Questions and answers on a two-helix binder for a DnaB-like helicase domain

What is the target, and what does the starting design look like? The target is a DnaB-like helicase N-terminal domain from an unclassified Acidobacteriota bacterium; helicases of the DnaB family unwind DNA during replication. The binder is a minibinder of 69 residues.

Target sequence: MPTREEILATEAKVLQAMCAGTPEGTVWDQGMLLLGAYPFQDVIHQLIFDTLQEINTDLPAVIRQQLAARLTRKGFPAVDTEKFLAASVLAGEEAVALMKKLREWSRGEVRPDATVR
Starting binder sequence: SEQFRAQLAQVAELYRQFAAFIEEQKAEFRRAQEQSGALARQVAEDIEEYKRGFSDFIGKTLRRMAANQ

The predicted pose of the binder on its target:
Amino acid sequence: MPTREEILATEAKVLQAMCAGTPEGTVWDQGMLLLGAYPFQDVIHQLIFDTLQEINTDLPAVIRQQLAARLTRKGFPAVDTEKFLAASVLAGEEAVALMKKLREWSRGEVRPDATVR
Amino acid sequence: SEQFRAQLAQVAELYRQFAAFIEEQKAEFRRAQEQSGALARQVAEDIEEYKRGFSDFIGKTLRRMAANQ
């Protein structure tokens, strides 16, 4: 079972990877696919993800240009965007694996018990 | 639950920040009225846009939190 701290750190890493874009070119698409219904535990992480969906591009220069301005327009001018725009150290495959872990962790925490054994 | 309490604290802080931001925008509205009606209309439109965006996200967040208990 992951700790809350592990979950939050993993959420930040996948958001950083989506903002950074990788040479493999698929992290954004996989993030939108795998995390679209994922219930972020950190409210700011959810806000960042929702805003990335609105920007709707995988181009890091455009994300860096628009993220803070769009957050301000949504009523959140004090959100610190630089920690999500920092360079990601994850390979694209590592980022996708973390996205899948987040989904698995969220399902395991809310999943009812298996049938009687 | 620790998650629910942490999320409530985040929502409460976001409300405090939003209230302060709106008060700043109202002050800008008053300054704009002294300079130009067009500037004042733009600031008033911005305030309404901020309110819609904040309310929409917070509403979604509270519904997600209620669903997770």
């Amino acid at each position: 079972m992951p700790t809350r701290e592990e979950i939050l750190a993993t959420e930040a890493k996948v958001l950083q990877a989506m903002c950074a874009g990788t040479p493999e070119g698929t992290v954004w698409d996989q993030g939108m696919l795998l995390l679209g219904a994922y219930p972020f535990q950190d409210v700011i992480h959810q806000l960042i993800f929702d805003t990335l969906q609105e920007i709707n591009t995988d181009l890091p220069a455009v994300i860096r240009q628009q993220l803070a301005a769009r957050l301000t327009r949504k009523g959140f001018p004090a959100v610190d965007t630089e920690k999500f725009l920092a360079a990601s150290v994850l390979a694209g495959e590592e980022a996708v694996a973390l996205m899948k872990k987040l989904r698995e962790w969220s399902r395991g925490e809310v999943r009812p018990d298996a049938t009687v054994r | 639950s620790e998650q629910f309490r942490a999320q409530l604290a985040q929502v409460a802080e976001l409300y405090r920040q939003f209230a302060a931001f709106i008060e700043e925008q109202k002050a800008e509205f008053r300054r704009a009225q002294e300079q130009s009606g067009a500037l004042a209309r733009q600031v008033a439109e911005d305030i309404e846009e901020y309110k819609r965006g904040f309310s929409d996200f917070i509403g979604k967040t509270l519904r997600r939190m209620a669903a997770n208990q």

How does the starting design sit? It lays two helices against the target. Helix 1 runs along the target loop P39 to D42 and the start of the helix after it. There the binder's Q3, Q7 and Q10 form hydrogen bonds, while its L14, F18 and F21 cover I44 and the loop from G75 to P77. Helix 2 brings F57 into a greasy patch made by the target's V43, L47 and F76, with Q46 alongside. On either side of F57, the binder's E49 pairs with the target's R73, and its R64 pairs with D50.

How are the effects known? They are computed, not measured: a structure prediction model supplies each complex, and its interface scores are compared. Whether any of these designs really binds is unknown. Each variant below is built on the best design so far, called the baseline.

Would Q3R+V43I be a step backward for this binder? Q3, near the start of helix 1, hydrogen-bonds to the target's Q41 and rests on it. V43, in helix 2, has no steady contact with the target.

No, a step forward is predicted, and both mutations join the baseline. R3 still rests on Q41 and now hydrogen-bonds to the backbone of P39. N68, at the far end of helix 2, gains contact with P39, while E2 loses its contact with R4. The longer, charged arginine probably helps by reaching more of the loop, but V43I came with it, so the credit can't be assigned.

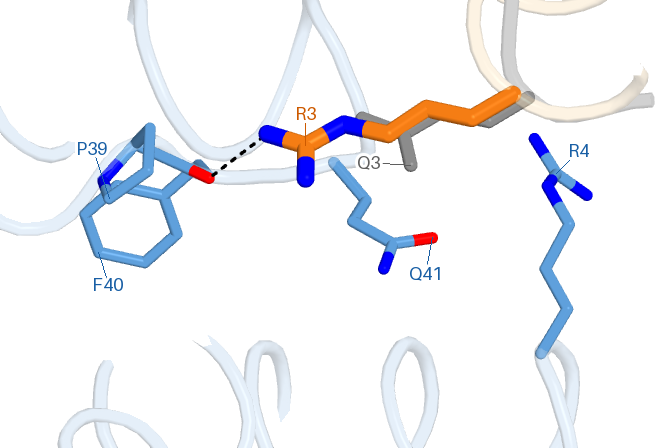
Close-up of Q3R, with the old side chain in gray, the new one in orange and the target's R4, P39, F40 and Q41 in blue. Dashes in these pictures mark polar contacts in a single prediction; the text counts only contacts that most of the models share.

Would you be able to tell me whether E48R+L62Y damages the interface between this binder and the target? Both residues are in helix 2, and neither has a steady contact with the target.

No, it likely benefits binding, and the baseline now carries both mutations. Neither R48 nor Y62 touches the target steadily either. The one listed change is that E2 regains its contact with the target's R4. That is too little to explain the gain.

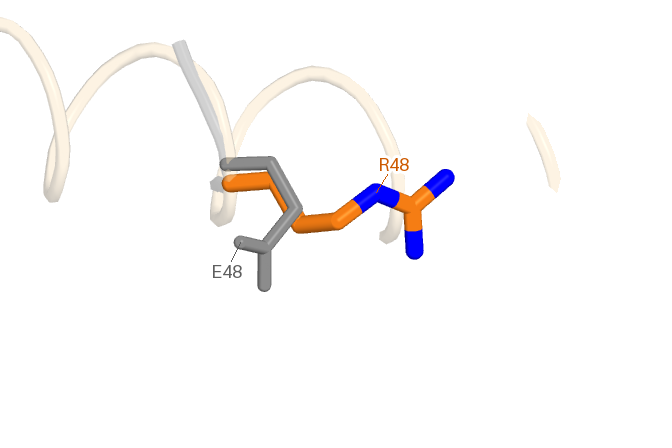
Close-up of E48R; no target residue is close enough to be drawn.

Is the E2Q+Q17E variant worse at binding the target than the baseline? Both residues are in helix 1. E2 lies against the target's R4, and Q17 comes only marginally near A78.

Yes, it is predicted to be much worse, so the baseline stands. Q2 has no steady contact with the target, E17 is as marginal as Q17 was, and Q7 loses its hydrogen bond to the backbone of F40. Losing a negative charge beside a positive arginine may be part of the cause, though the two mutations aren't separated.

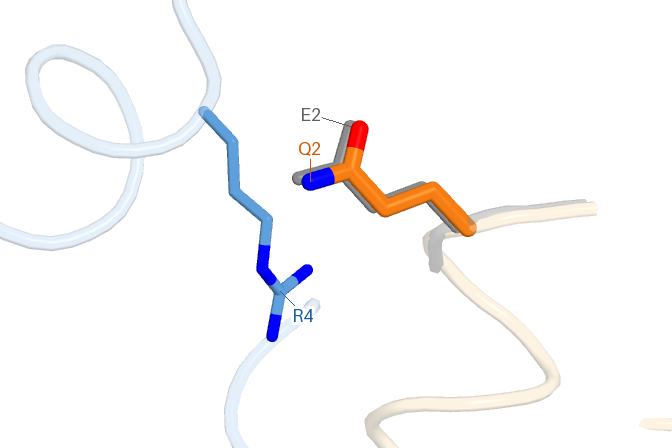
Close-up of E2Q, with the target's R4.

We are trying to decide which designs to keep, so may I ask whether the A6S variant should bind the target worse than the baseline? A6, in helix 1, only grazes the target's R4.

No, it should bind about the same, and the baseline is left unchanged. S6 does form a hydrogen bond to R4, as its small polar side chain allows. On this prediction, one added polar contact at the rim brings no clear benefit.

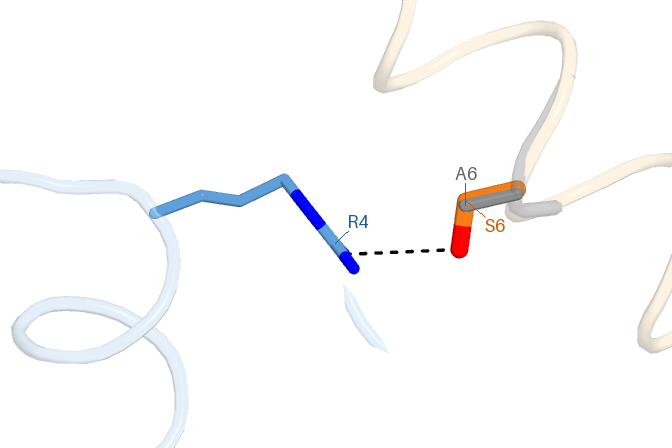
Close-up of A6S, with the target's R4.

Assume Y50I+N68D were introduced. Is binding to the target predicted to drop? Both residues are in helix 2. Y50 lies against the target's R73, and N68 against P39.

Yes, a large drop is predicted, and neither mutation is kept. I50 still meets R73, but D68 hardly reaches P39. Elsewhere E2 loses R4, Q7 loses its bond to the backbone of F40 and F18 loses G75, while F54 gains G75. Isoleucine lacks the aromatic ring that tyrosine can offer an arginine, which may matter, but the share of each mutation is unknown.

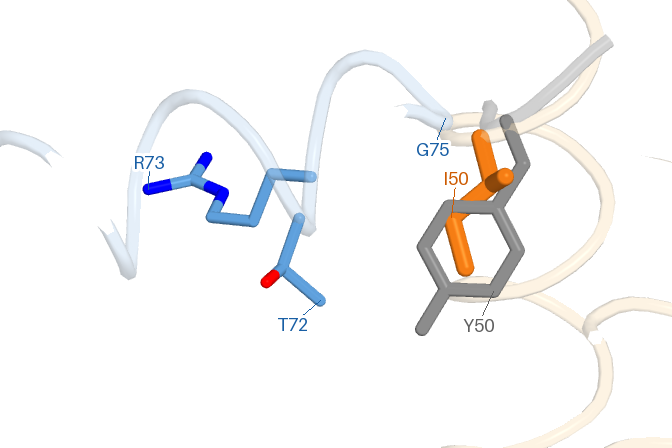
Close-up of Y50I, with the target's T72, R73 and G75.

Would E49K+F57P be a step backward for this binder? In helix 2, E49 comes near the target's R73, and F57 fills the patch formed by V43, Q46, L47 and F76.

Yes, binding is predicted to worsen greatly, and the baseline stays as it was. The model no longer places the binder with any confidence, so there are no new contacts to interpret. Proline tends to break helices, and position 57 is in the middle of one, so that is a likely cause. E49K, which puts a positive charge near R73, may add to it.

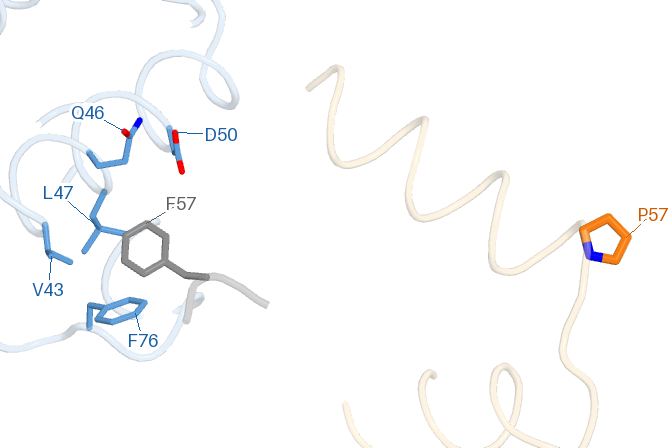
Close-up of F57P, laid onto the earlier design's pose, with the target's V43, Q46, L47, D50 and F76.

Would you be able to tell me whether E49K+G53Y damages the interface between this binder and the target? E49 again starts out near the target's R73. G53, one turn further along helix 2, just reaches K74 and F76.

Yes, binding likely suffers, and badly, so the baseline is kept. Y53 does settle on K74, and R3 gains a salt bridge with E109, but K49 has no steady contact. Lysine and R73 are both positive, so repulsion is a plausible reason, though the bulky Y53 could also be to blame.

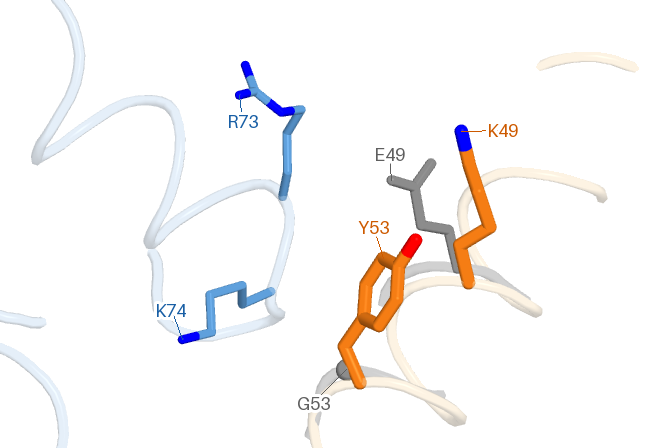
Close-up of G53Y and E49K, with the target's R73 and K74.

Is the Q10D variant worse at binding the target than the baseline? Q10, in helix 1, hydrogen-bonds to the target's D42 and to the backbone of V43, and lies against both residues.

Yes, it is predicted to be far worse, and Q10 stays. D10 keeps its bond to the backbone of V43 and its contact with that residue, but its negative charge now sits close to the negative D42. Repulsion in place of a hydrogen bond is the likely reason, and here no second mutation blurs the picture.

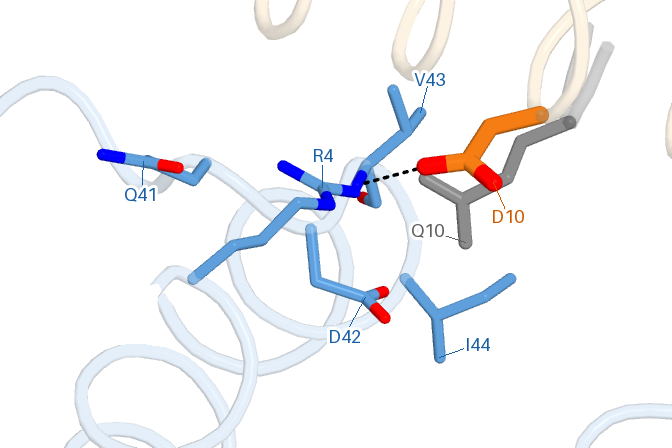
Close-up of Q10D, with the target's R4, Q41, D42, V43 and I44.

We are trying to decide which designs to keep, so may I ask whether the D46N variant should bind the target worse than the baseline? D46, near the start of helix 2, has no steady contact with the target.

No, it should bind better, and N46 enters the baseline. It touches the target no more than D46 did, and no other contact changes. The mutation removes a negative charge, but the contacts don't show why that would help.

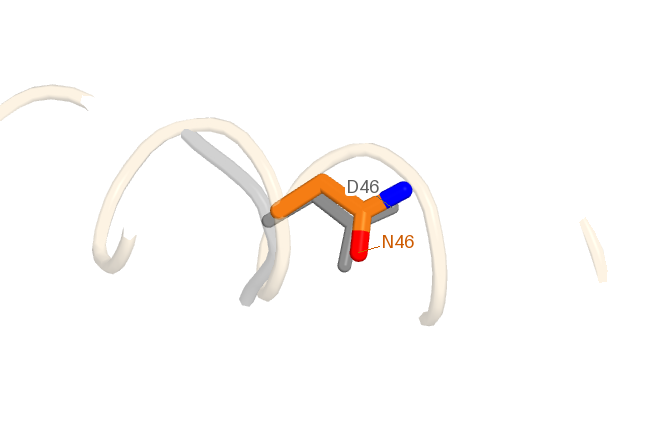
Close-up of D46N; no target residue is close enough to be drawn.

Assume R3Y+F57D were introduced. Is binding to the target predicted to drop? R3 hydrogen-bonds to the backbone of the target's P39 and rests on Q41. F57 sits among V43, Q46, L47 and F76.

Yes, a large drop is predicted, and the baseline keeps both of its residues. The binder can't be placed reliably, so neither new side chain can be assigned contacts. A charged aspartate is a poor match for a greasy patch, which probably weighs heavily, but the loss of R3 is mixed in.

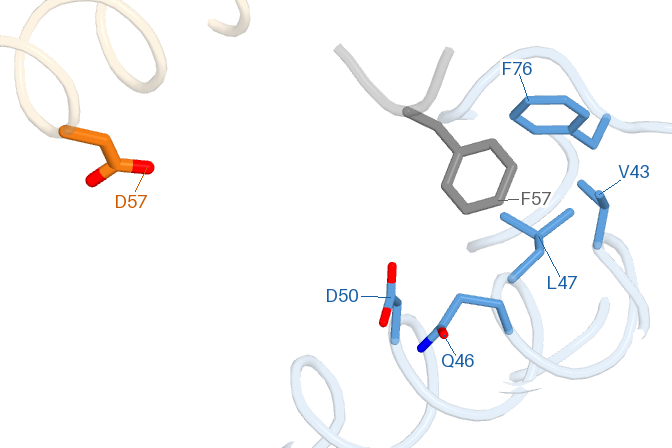
Close-up of F57D, laid onto the earlier design's pose, with the target's V43, Q46, L47, D50 and F76.

Would F57V+T61Y be a step backward for this binder? F57 fills the same patch as before, and T61, one turn along helix 2, touches the target's V43.

Yes, binding is predicted to worsen greatly, and the baseline doesn't change. V57 reaches only F76. Y61 takes over much of the patch, touching V43, Q46, L47 and D50 and adding hydrogen bonds to D50 and to the backbones of Q46 and L47. Meanwhile Q7 loses its bond to the backbone of F40, and N68 loses P39. Valine is probably too small to replace phenylalanine, and the many contacts of Y61 don't make up for whatever is lost.

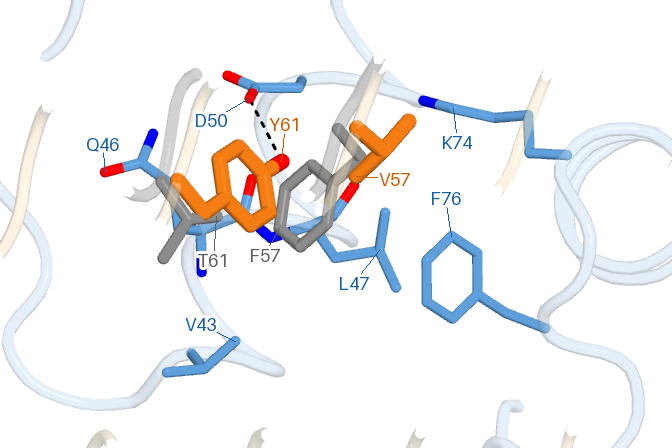
Close-up of F57V and T61Y, with the target's V43, Q46, L47, D50, K74 and F76.

Would you be able to tell me whether A9R+I22M damages the interface between this binder and the target? Both residues are in helix 1, and neither has a steady contact with the target.

No, it likely benefits binding, and both mutations pass into the baseline. R9 and M22 don't touch the target steadily either, and no other contact changes. The contacts leave this gain unexplained.

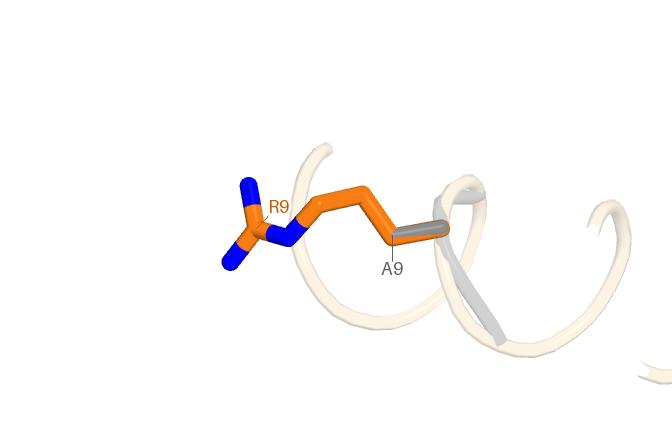
Close-up of A9R; no target residue is close enough to be drawn.

Is the Q7F+N68M variant worse at binding the target than the baseline? Q7, in helix 1, hydrogen-bonds to the backbones of the target's F40 and Q41 and lies against Q41 and V43. N68, in helix 2, rests on P39.

Yes, it is predicted to be worse, so Q7 and N68 remain. F7 keeps only V43, while M68 holds P39 and adds V110. L14 also loses I44, and T61 loses V43. Phenylalanine's side chain can't form the hydrogen bonds that glutamine gives the loop, a likely reason, though N68M is not ruled out.

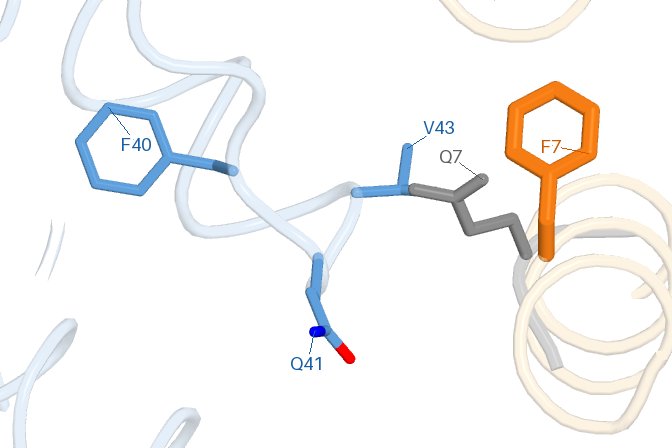
Close-up of Q7F, with the target's F40, Q41 and V43.

We are trying to decide which designs to keep, so may I ask whether the K60L variant should bind the target worse than the baseline? K60, in helix 2, is at the margin of contact with the target's D50.

Yes, much worse than the baseline, by this prediction, and K60 is retained. L60 is just as marginal, and the only listed loss is Q7's contact with Q41. Removing a positive charge near the negative D50 may contribute, but the contacts alone don't account for so large a drop.

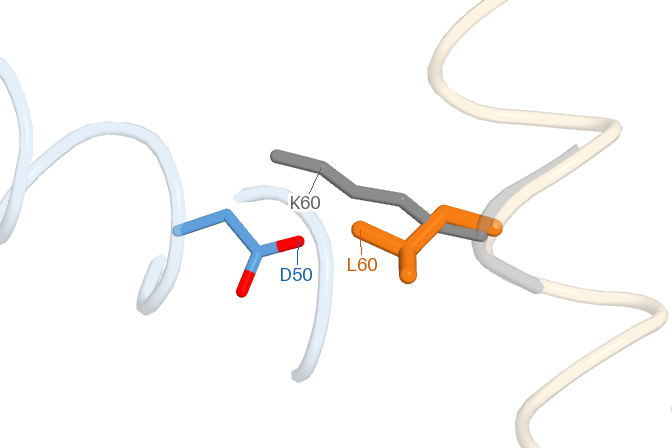
Close-up of K60L, with the target's D50.

Assume R3I+F18N were introduced. Is binding to the target predicted to drop? In the current baseline, R3 bonds to the backbone of the target's P39, rests on Q41 and forms a salt bridge with E109. F18, further along helix 1, covers G75.

Yes, a large drop is predicted, and the baseline holds. I3 keeps only Q41, and N18 swaps its contact for a hydrogen bond to the backbone of G75. Q7 loses its bond to the backbone of F40. An uncharged isoleucine can't pair with E109, which probably costs something, but F18N may cost as much.

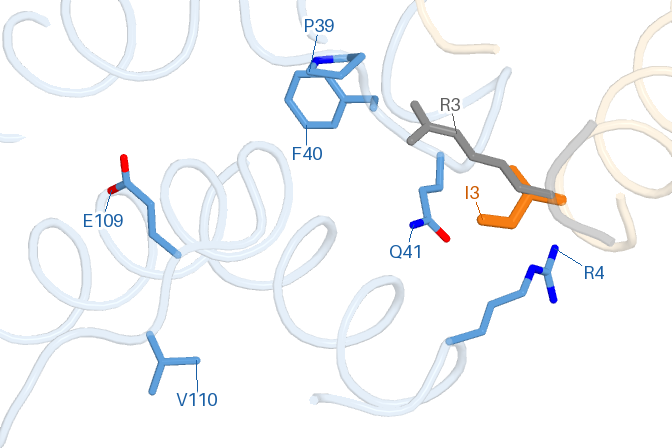
Close-up of R3I, with the target's R4, P39, F40, Q41, E109 and V110.

Would A6F+E49N be a step backward for this binder? A6 grazes the target's R4, and E49 lies against R73.

No, the prediction is more like standing still, and the baseline carries on without them. F6 now covers R4, L8 and D42, while N49 barely meets R73. A gain at one position may be offsetting a loss at the other, but this pair can't show it.

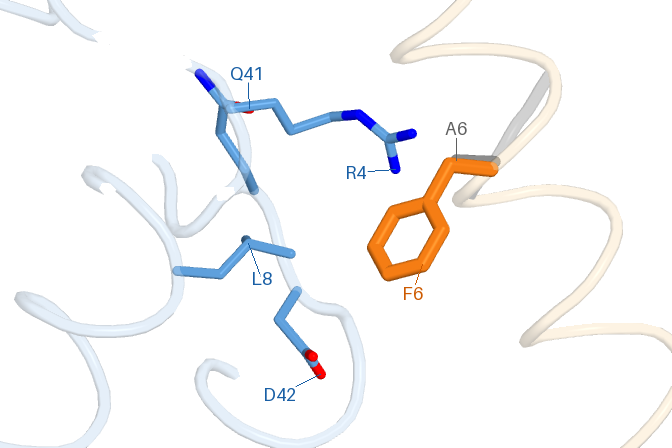
Close-up of A6F, with the target's R4, L8, Q41 and D42.

Would you be able to tell me whether F57I damages the interface between this binder and the target? F57 still fills the patch of V43, Q46, L47 and F76, and this time it changes alone.

Yes, binding likely suffers, and severely, so F57 stays. I57 touches L47, F76 and K74 but gives up V43 and Q46. Q7 loses its bond to the backbone of F40 and its contact with Q41, and Y50 loses T72. Isoleucine is greasy too, so the patch seems to need the size or the flat ring of phenylalanine, not just an oily side chain.

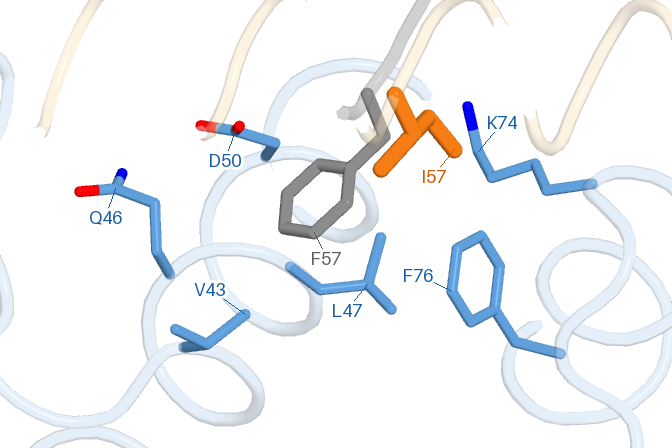
Close-up of F57I, with the target's V43, Q46, L47, D50, K74 and F76.

Is the K60I+R64A variant worse at binding the target than the baseline? Both residues are in helix 2. K60 is at the margin of D50, while R64 lies against Q46 and forms a salt bridge with D50.

Yes, it is predicted to be far worse, and neither mutation is adopted. The binder is no longer placed with confidence, so no new contacts can be read. Both mutations remove a positive charge near the negative D50, which is a likely reason, but their effects can't be told apart.

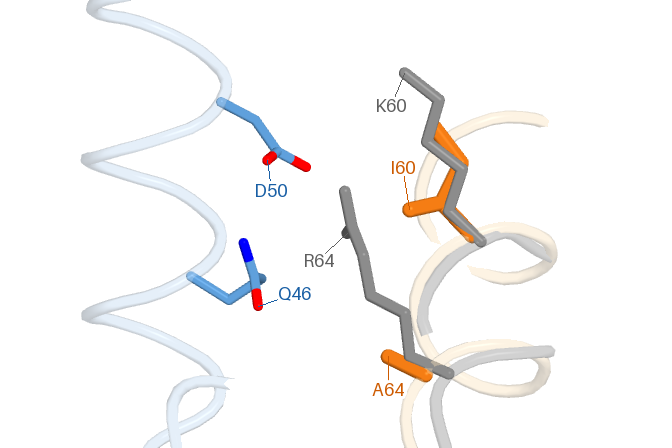
Close-up of R64A and K60I, laid onto the earlier design's pose, with the target's Q46 and D50.

Which design is the overall best? It is the baseline as it stands after A9R+I22M, carrying Q3R, V43I, E48R, L62Y, D46N, A9R and I22M. It is predicted to bind far better than the starting design, with a confidently modelled interface.

Final binder sequence: SERFRAQLRQVAELYRQFAAFMEEQKAEFRRAQEQSGALARQIAENIREYKRGFSDFIGKTYRRMAANQ

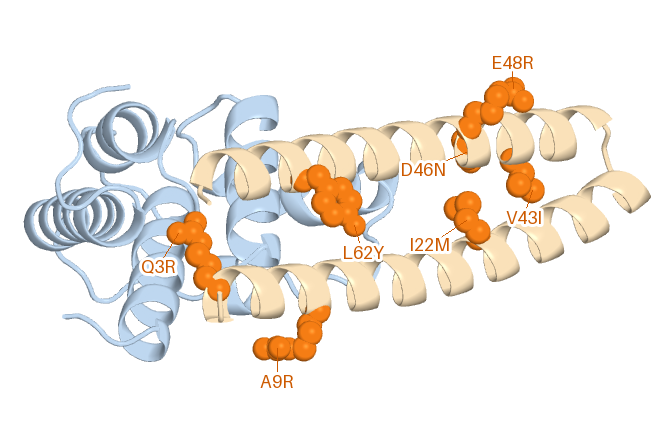
The whole final complex, with the target in pale blue, the binder in pale orange and the side chains that differ from the start as orange spheres.

What, then, does this target want from a binder? The predictions favor a phenylalanine at position 57, set into the patch of V43, Q46, L47 and F76. Isoleucine alone costs a great deal there, and valine, aspartate and proline all appear in variants that fare far worse. Along the loop from P39 to V43, they favor polar side chains that can hydrogen-bond: Q10, where a negative charge beside D42 is costly, and probably Q7. An arginine at position 3 looks useful near P39, Q41 and E109, though it was never tested alone.

Charge should complement the target. Near D50, the predictions favor keeping K60, and probably R64 as well. Near R73, lysine at position 49 appears only in variants that do far worse, while asparagine appears in one that holds level, so avoiding a positive charge there seems to matter more than having a negative one. Y50, F18 and E2 also look worth keeping, but each was changed only alongside another residue.

Position 6 appears tolerant, since serine makes little difference, nor does phenylalanine when paired with E49N. Finally, several predicted gains come with mutations that never touch the target. Positions away from the contact surface are therefore worth exploring, even where the contacts can't say why they help.